# Antibody variants against a Mycosarcoma maydis KH domain

The starting design was an antibody Fv modelled on the KH domain of K homology domain-containing protein 4 from Mycosarcoma maydis. All structures and outcomes here were computed rather than measured.

Target sequence: FEVRFQIELANEHREFISGKKNGKVNKVMKQCGVRIKFETFNDYNFLIDVSGNDRNGVLQGLGLLQEELP

Starting design: VH: QVELVQSGAEVKKPGESLKISCKGSGYTFRRYLIGWVRQAPGKGLEWMGEIDPKKLDIEYSPSFQGQVTISADKSISTAYLQWSSLKASDTAMYYCARSAYSLTYFDYWGQGTLVTVSS VL: DIALTQPASVSGSPGQSITISCTGTSSDLGDGIYVSWYQQHPGKAPKLMIYEDSNRPSGVSNRFSGSKSGNTASLTISGLQAEDEADYYCSSFDYDNEIFVFGGGTKLTVL

Co-folded model of the target and the binder:
């Protein structure tokens, strides 16, 4: 059983969420026990997939990523 | 068009110094890390280190720390790899490659600089 | 240190599909660690074929596909062609040691 959320964000925000070498995302994945994958969408936006077996972990992961937005 | 152009092949003797270059064009140089990758004859790829040309922060692989110097001159969009005293074991092909700051892959590579160190 | 293990060689006939494996530890290829794949023809620079596990750069044939499950990444080449004969390297960023690592490389021969 897997819970999955996908959100769409402007490409200009990717660097703030990712940090150097995707390090901020790696930390969130370990802290919340989730998988996070970025997908190319178009010239303006990208997609973030957050998934895991624990709904609370997935929601916490989304929240932590949102806090990295300026 | 993104391009990384490296300096030409070098033939050197042990103990000599050497500085090779990697010039970027067709993109905003300060937005990409420049990494250096070594490939000994008949061998695989080894990451040596990288430089953030915006901040001039340098990271070295432990295998190469103290053995080479990585630097950059952003006014001419150029990264450098330098030895103060070459060894025969430094004979290899050296590539520069760029990686966007937040990413973990090398999207463009230079053509390579062959360094031959022999007596 | 070779952190990513690849077979030394693989071979296939034109038109076949082949798969090259890349196996590491959880710190090198576990969940959340992206793999990239590079093709290198003799005497040429490496070329990015797959990034972030399964994405193809613009200009890379859809015959090339990537996947990752557990600590193993796979590069699959369908409809094998003579020009696919090259060395293939996987790579990832090791967050524990803060270094990029490459696999030892796989020589693909097209028979």
């Amino acid at each position: 059983f897997e819970v999955r959320f996908q959100i769409e964000l402007a490409n200009e925000h990717r660097e703030f969420i990712s940090g150097k070498k995707n390090g901020k995302v790696n930390k969130v994945m370990k802290q919340c026990g989730v998988r996070i994958k970025f997908e190319t969408f178009n010239d303006y936006n990208f997609l973030i997939d957050v998934s895991g077996n624990d709904r609370n972990g997935v929601l916490q992961g989304l929240g932590l990523l949102q806090e990295e937005l300026p | 068009q993104v391009e990384l152009v490296q300096s030409g092949a070098e033939v050197k003797k042990p103990g000599e110094s050497l500085k090779i270059s990697c010039k970027g064009s067709g993109y905003t140089f300060r937005r990409y890390l420049i990494g250096w990758v070594r490939q000994a004859p008949g061998k695989g790829l080894e990451w040596m280190g990288e430089i953030d040309p915006k901040k001039l922060d340098i990271e070295y692989s432990p295998s190469f720390q103290g053995q080479v110097t990585i630097s950059a001159d952003k006014s001419i969009s150029t990264a450098y790899l330098q030895w103060s005293s070459l060894k025969a074991s430094d004979t290899a092909m050296y590539y520069c490659a760029r990686s966007a700051y937040s990413l973990t892959y090398f999207d463009y590579w230079g053509q390579g600089t062959l360094v031959t160190v022999s007596s | 240190d070779i952190a990513l293990t690849q077979p030394a060689s693989v071979s296939g006939s034109p038109g076949q599909s082949i798969t090259i494996s890349c196996t590491g530890t959880s710190s090198d290829l576990g969940d959340g660690i992206y793999v990239s794949w590079y093709q290198q023809h003799p005497g040429k620079a490496p070329k990015l074929m797959i990034y972030e596990d399964s994405n193809r750069p613009s200009g890379v044939s859809n015959r090339f596909s990537g996947s990752k499950s557990g600590n193993t990444a796979s590069l699959t080449i369908s409809g094998l062609q003579a020009e696919d004969e090259a060395d293939y390297y996987c790579s990832s960023f090791d967050y524990d040691n803060e270094i990029f690592v490459f696999g030892g490389g796989t020589k693909l021969t097209v028979l």

Numbering is sequential along each chain. H: and L: mark the binder's heavy and light chains, and target residues have no prefix.

The Fv sat over the target's G19 to N22 loop. From CDR-H3, H:Y101 and H:S102 made backbone-to-backbone hydrogen bonds with K21 and N22 respectively. K21 formed a salt bridge with H:E50 and lay against H:T104, L:F93 and L:F100. Alongside, L:Y34 and L:S54 hydrogen bonded to a target strand, while L:E52 paired with R14.

## Trial 1: L:D31E and L:F93Q

With L:D31E and L:F93Q, the predicted affinity for the target fell. The longer acid in CDR-L1 gained a salt bridge to R35, and the glutamine in CDR-L3 still touched K21, but L:F100 lost that lysine. Removing an aromatic ring beside K21 may have cost more than the ion pair returned, though the two effects were not separated.

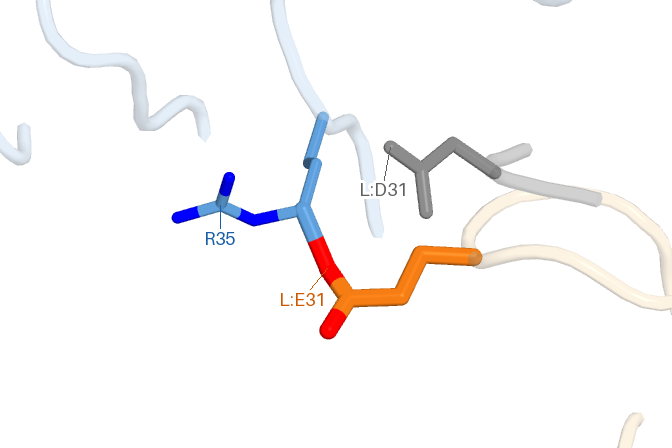
L:D31E beside R35, with the old side chain in gray, the new one in orange and the target in blue. These views use one predicted model apiece and draw its polar contacts as dashes; the discussion ignores those that don't recur across predictions.

## Trial 2: L:F93E

Under L:F93E, the modelled interface became far weaker than that of the starting design, which remained the current lead. The phenylalanine had rested against K21, and the variant could not be placed reliably. An acid near a lysine looks attractive, but this position probably served to cover the lysine's hydrocarbon stem.

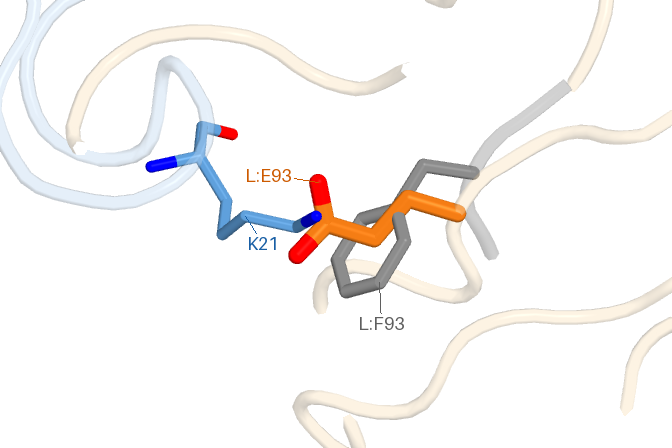
L:F93E beside target residue K21.

## Trial 3: H:Y101W and L:Y51W

When H:Y101W and L:Y51W were introduced into the current lead, predicted binding improved, and both were carried forward. The CDR-H3 tryptophan kept the contacts with E15 and K20 and the backbone bond to K21, while its broader ring also covered G19. In the framework, L:Y51 had grazed T40, whereas L:W51 found no consistent partner. Elsewhere, L:Y34 settled against N22, V25 and M29. Fuller coverage of the loop is a plausible explanation, but neither substitution was tested alone.

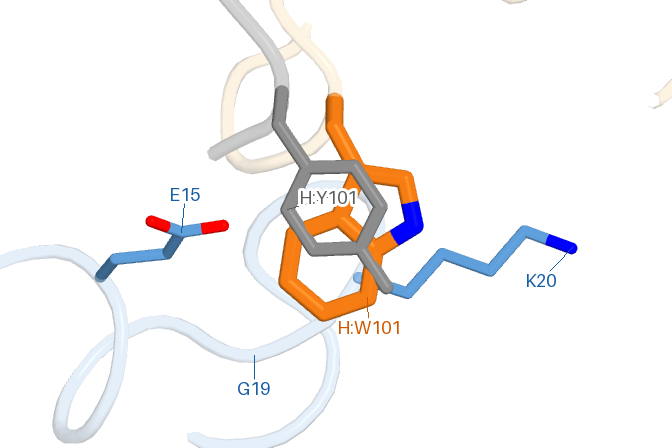
H:Y101W with target residues E15, G19 and K20.

## Trial 4: H:S102I and H:T104F

With H:S102I and H:T104F, computed affinity dropped sharply. The serine had touched E15 and bonded to the N22 backbone, and the threonine had flanked K21. No dependable arrangement emerged for the variant, so crowding by these larger CDR-H3 side chains is only a guess.

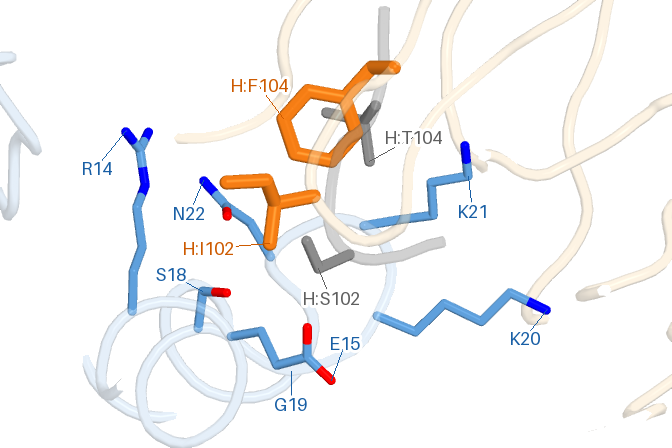
H:S102I and H:T104F with target residues including E15, K21 and N22.

## Trial 5: L:Y34K

Under L:Y34K, the interface was predicted to become much weaker. This CDR-L1 tyrosine had lain against N22, V25 and M29 while hydrogen bonding to the I36 backbone, and lysine held none of these contacts. The Fv shifted, gaining polar contacts with K20 and K21 but losing the hold of H:S102 on E15 and N22 and the salt bridge from L:E52 to R14. A flexible, charged chain seems a poor replacement for a ring that spanned helix and strand.

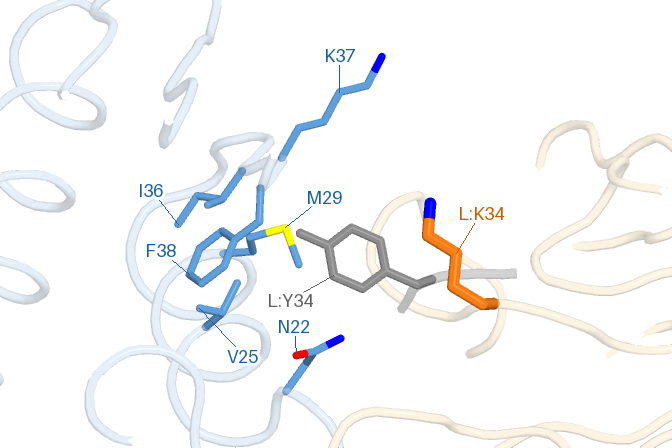
L:Y34K with target residues including N22, V25, M29 and I36.

## Trial 6: H:S102Y

When H:S102Y entered the current lead, modelled binding improved, and the substitution was kept. Tyrosine preserved the E15 contact and the backbone bond to N22, and reached along the helix to R14 and S18. L:W51 also came to rest on T40. The ring probably helped by covering helical surface beyond the reach of serine.

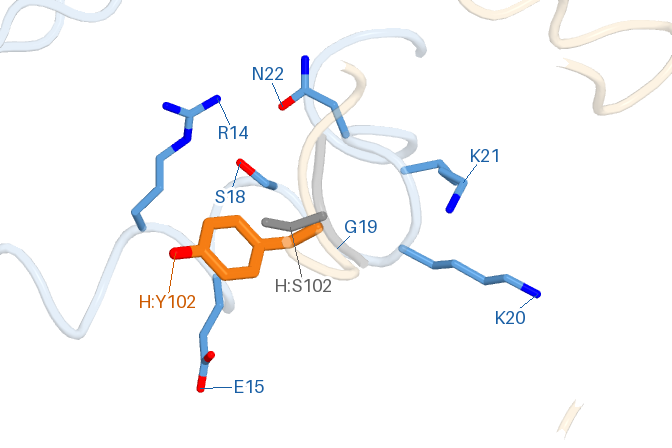
H:S102Y with target residues including R14, E15, S18 and N22.

## Trial 7: H:Y102N

With H:Y102N, predicted affinity fell steeply. Asparagine retained E15 and the N22 backbone bond and hydrogen bonded to S18, but gave up the packing against R14 and S18. In CDR-L1, L:Y34 lost N22 and M29 and L:G32 lost its bond to N26, although that loop gained contacts with R35 and F38. A small polar group apparently could not replace the ring's surface.

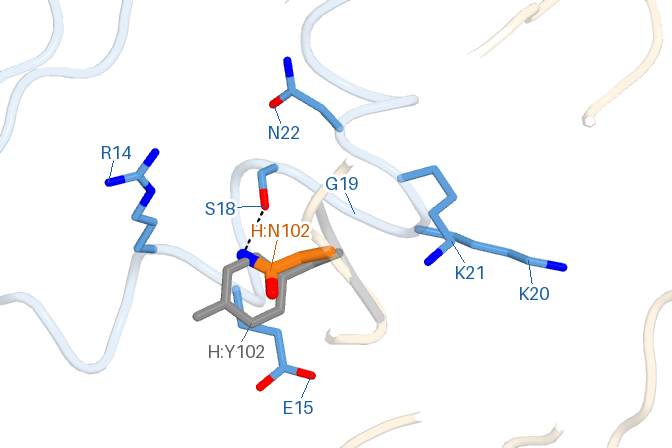
H:Y102N with target residues including R14, E15 and S18.

## Trial 8: H:Y102H and L:N55D

Under H:Y102H and L:N55D, the computed interface became far weaker. Histidine still met E15 and S18 but no longer R14. In CDR-L2, aspartate exchanged hydrogen bonds to K37 and the F38 backbone for a salt bridge to K37. CDR-H3 added backbone bonds to K21, yet H:W101 lost E15, L:Y34 lost F38 and L:W51 lost T40. The lost packing likely outweighed the polar gains, and either substitution could have contributed.

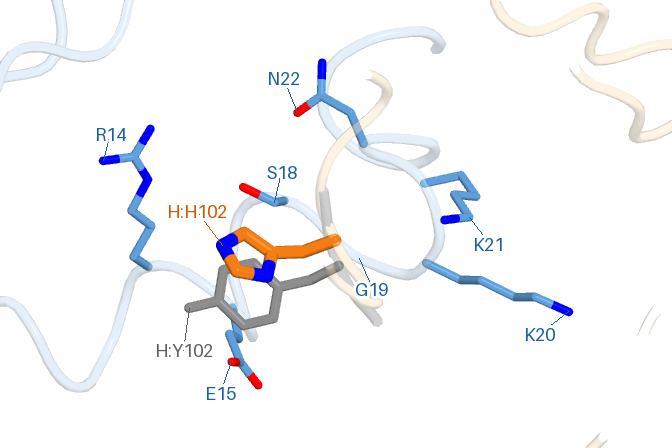
H:Y102H with target residues including R14, E15 and S18.

## Trial 9: H:W101Y and H:Y102K

When H:W101Y and H:Y102K were introduced, predicted binding declined severely. The original rings had covered the helix and loop around E15, and the variant had no trustworthy placement. Tyrosine at H:101 had been accommodated in the starting design, so suspicion falls on the lysine, which would bring positive charge near R14, but it was not tested alone.

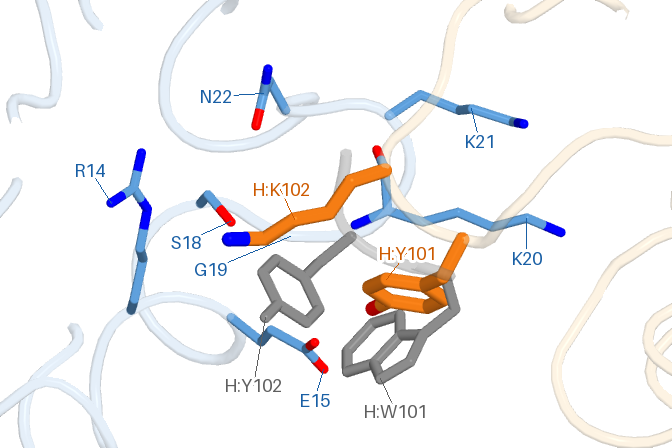
H:W101Y and H:Y102K with target residues including R14, E15, G19 and K20.

## Trial 10: H:Y102Q and H:L103T

With H:Y102Q and H:L103T, expected affinity fell far below that of the current lead. Glutamine held E15 and the N22 backbone but lost R14 and S18. The leucine had only brushed R14, K21 and N22, and threonine brushed K21 alone. Light-chain packing against M29, F38 and T40 also disappeared. This fits a need for tyrosine at H:102, without excluding a cost at H:103.

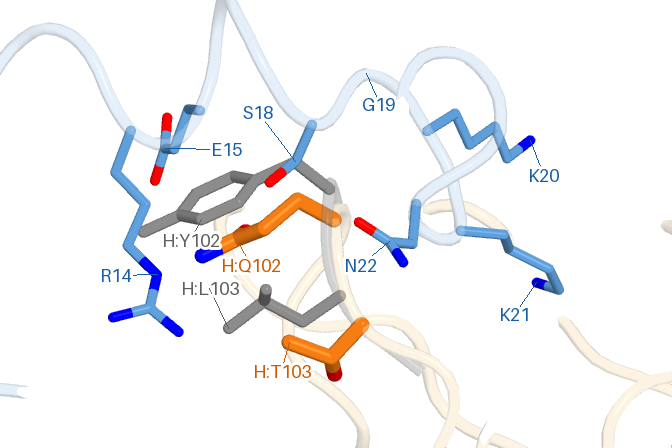
H:Y102Q and H:L103T with target residues including R14, S18, K21 and N22.

## Trial 11: H:L33T

Under H:L33T, the modelled interface became weaker. At this CDR-H1 position both side chains made only glancing contact with K21, and H:A100 gained a backbone bond to that lysine. The contacts do not explain the decline.

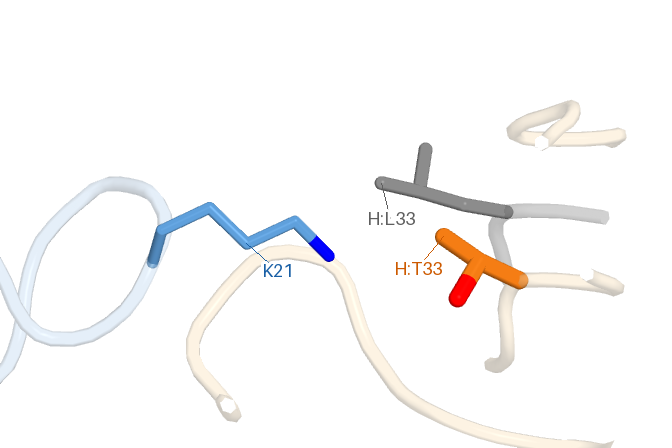
H:L33T beside target residue K21.

## Trial 12: H:W101R and L:Y34T

When H:W101R and L:Y34T went into the current lead, computed binding declined greatly. Arginine kept the backbone bond to K21 but none of the packing against E15, G19 and K20. Threonine lost the tyrosine's hold on N22, V25, M29, F38 and the I36 backbone, and other light-chain contacts with N26, F38 and T40 went too. Both sites shed aromatic surface, so both probably shared the cost.

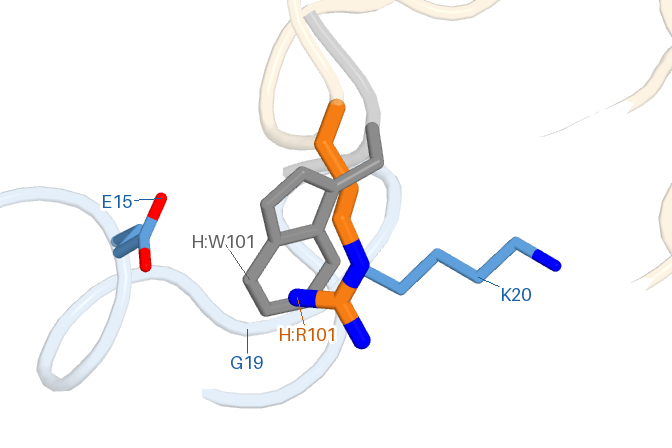
H:W101R with target residues E15, G19 and K20.

## Trial 13: L:S54T and L:F100N

With L:S54T and L:F100N, predicted affinity rose, and this variant became the current lead. The CDR-L2 threonine kept the serine's hydrogen bond to K37. In CDR-L3, asparagine only skimmed K21 where phenylalanine had pressed against it, and L:Y95 also lost its packing there. These contacts offer no clear reason for the gain, and neither substitution can be credited alone.

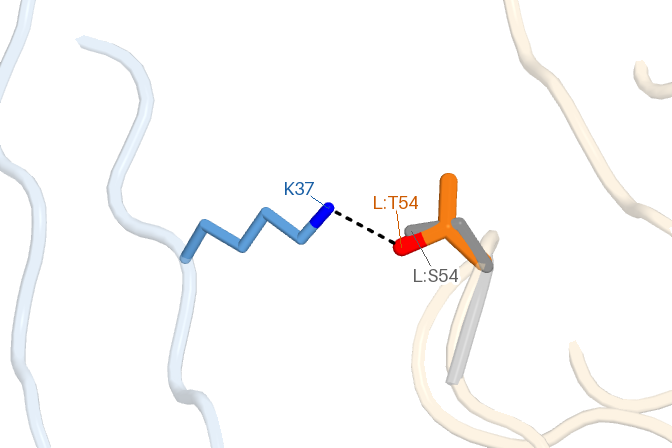
L:S54T beside target residue K37.

## Trial 14: H:Y102S

Under H:Y102S, the interface was predicted to become much weaker. Serine retained E15 and the backbone bond to N22 but left R14 and S18 without the ring. L:Y34 also lost M29, and L:N55 its bond to F38. Mirroring trial 6, this reversal supports a direct benefit from the tyrosine side chain.

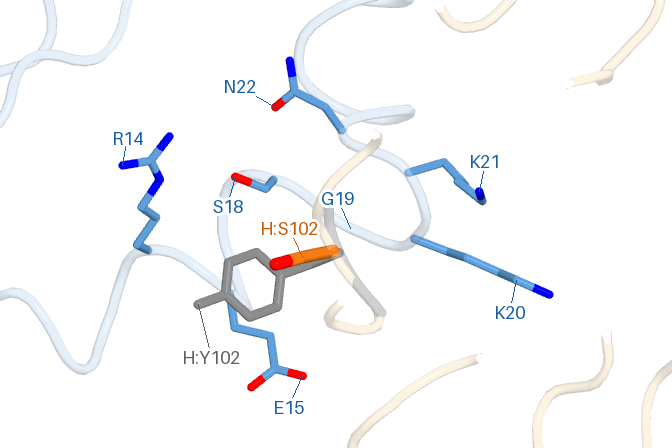
H:Y102S with target residues including R14, E15, S18 and N22.

## Trial 15: L:D31Y and L:G32S

When L:D31Y and L:G32S were introduced, modelled binding held about steady, and the pair was not kept. The aspartate had scarcely reached K30, whereas tyrosine lay against V34 and R35. Serine preserved the glycine's backbone bond to N26 and added contact with M29 and K30, while L:Y34 lost N22. Extra contact along this part of CDR-L1 apparently brought little net benefit.

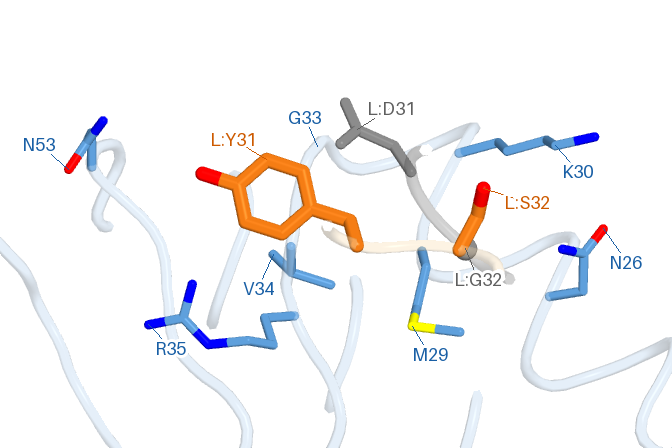
L:D31Y and L:G32S with target residues including N26, M29, K30, V34 and R35.

## Trial 16: H:L103A and L:F93Y

With H:L103A and L:F93Y, computed affinity fell. Alanine lost the leucine's faint contacts with R14 and N22, tyrosine lay against K21 as phenylalanine had, and L:Y34 gained V25. Reduced support for CDR-H3 or an awkwardly placed hydroxyl could be responsible, but the contacts do not settle it.

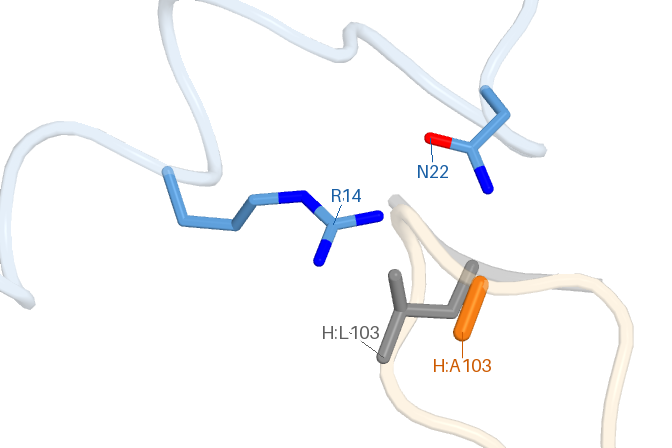
H:L103A with target residues R14 and N22.

## The best design and what the target favors

The best design was the variant from trial 13, carrying H:Y101W, H:S102Y, L:Y51W, L:S54T and L:F100N. It was predicted to bind far better than the starting design, and its interface was modelled with confidence.

Final design: VH: QVELVQSGAEVKKPGESLKISCKGSGYTFRRYLIGWVRQAPGKGLEWMGEIDPKKLDIEYSPSFQGQVTISADKSISTAYLQWSSLKASDTAMYYCARSAWYLTYFDYWGQGTLVTVSS VL: DIALTQPASVSGSPGQSITISCTGTSSDLGDGIYVSWYQQHPGKAPKLMIWEDTNRPSGVSNRFSGSKSGNTASLTISGLQAEDEADYYCSSFDYDNEINVFGGGTKLTVL

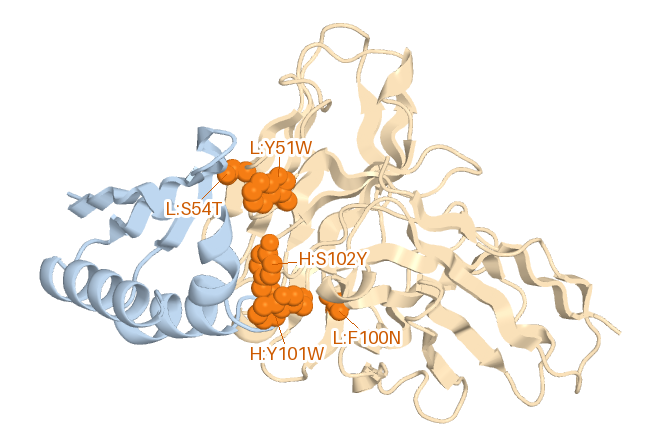
The whole final complex, with the target in pale blue, the binder in pale orange and the side chains that differ from the start as orange spheres.

The predictions favor large aromatic side chains on a CDR-H3 whose backbone pairs with K21 and N22: tryptophan at H:101 over E15, G19 and K20, and tyrosine at H:102 along R14, E15 and S18. They also favor tyrosine at L:34, lying against M29 and F38 while bonding to the I36 backbone. Around K21, the preferred design kept phenylalanine at L:93, leucine at H:33 and threonine at H:104, whereas L:100 did not need a ring. A small hydroxyl side chain at L:54 served K37. Salt bridges from H:E50 to K21, H:R31 to E15 and L:E52 to R14 completed the interface, though these positions were never varied.

The predictions argue against small, polar or charged replacements for the rings at H:101, H:102, L:34 and L:93. Although this target surface is rich in charge, variants that gained a salt bridge while giving up one of those side chains were all computed to bind less well.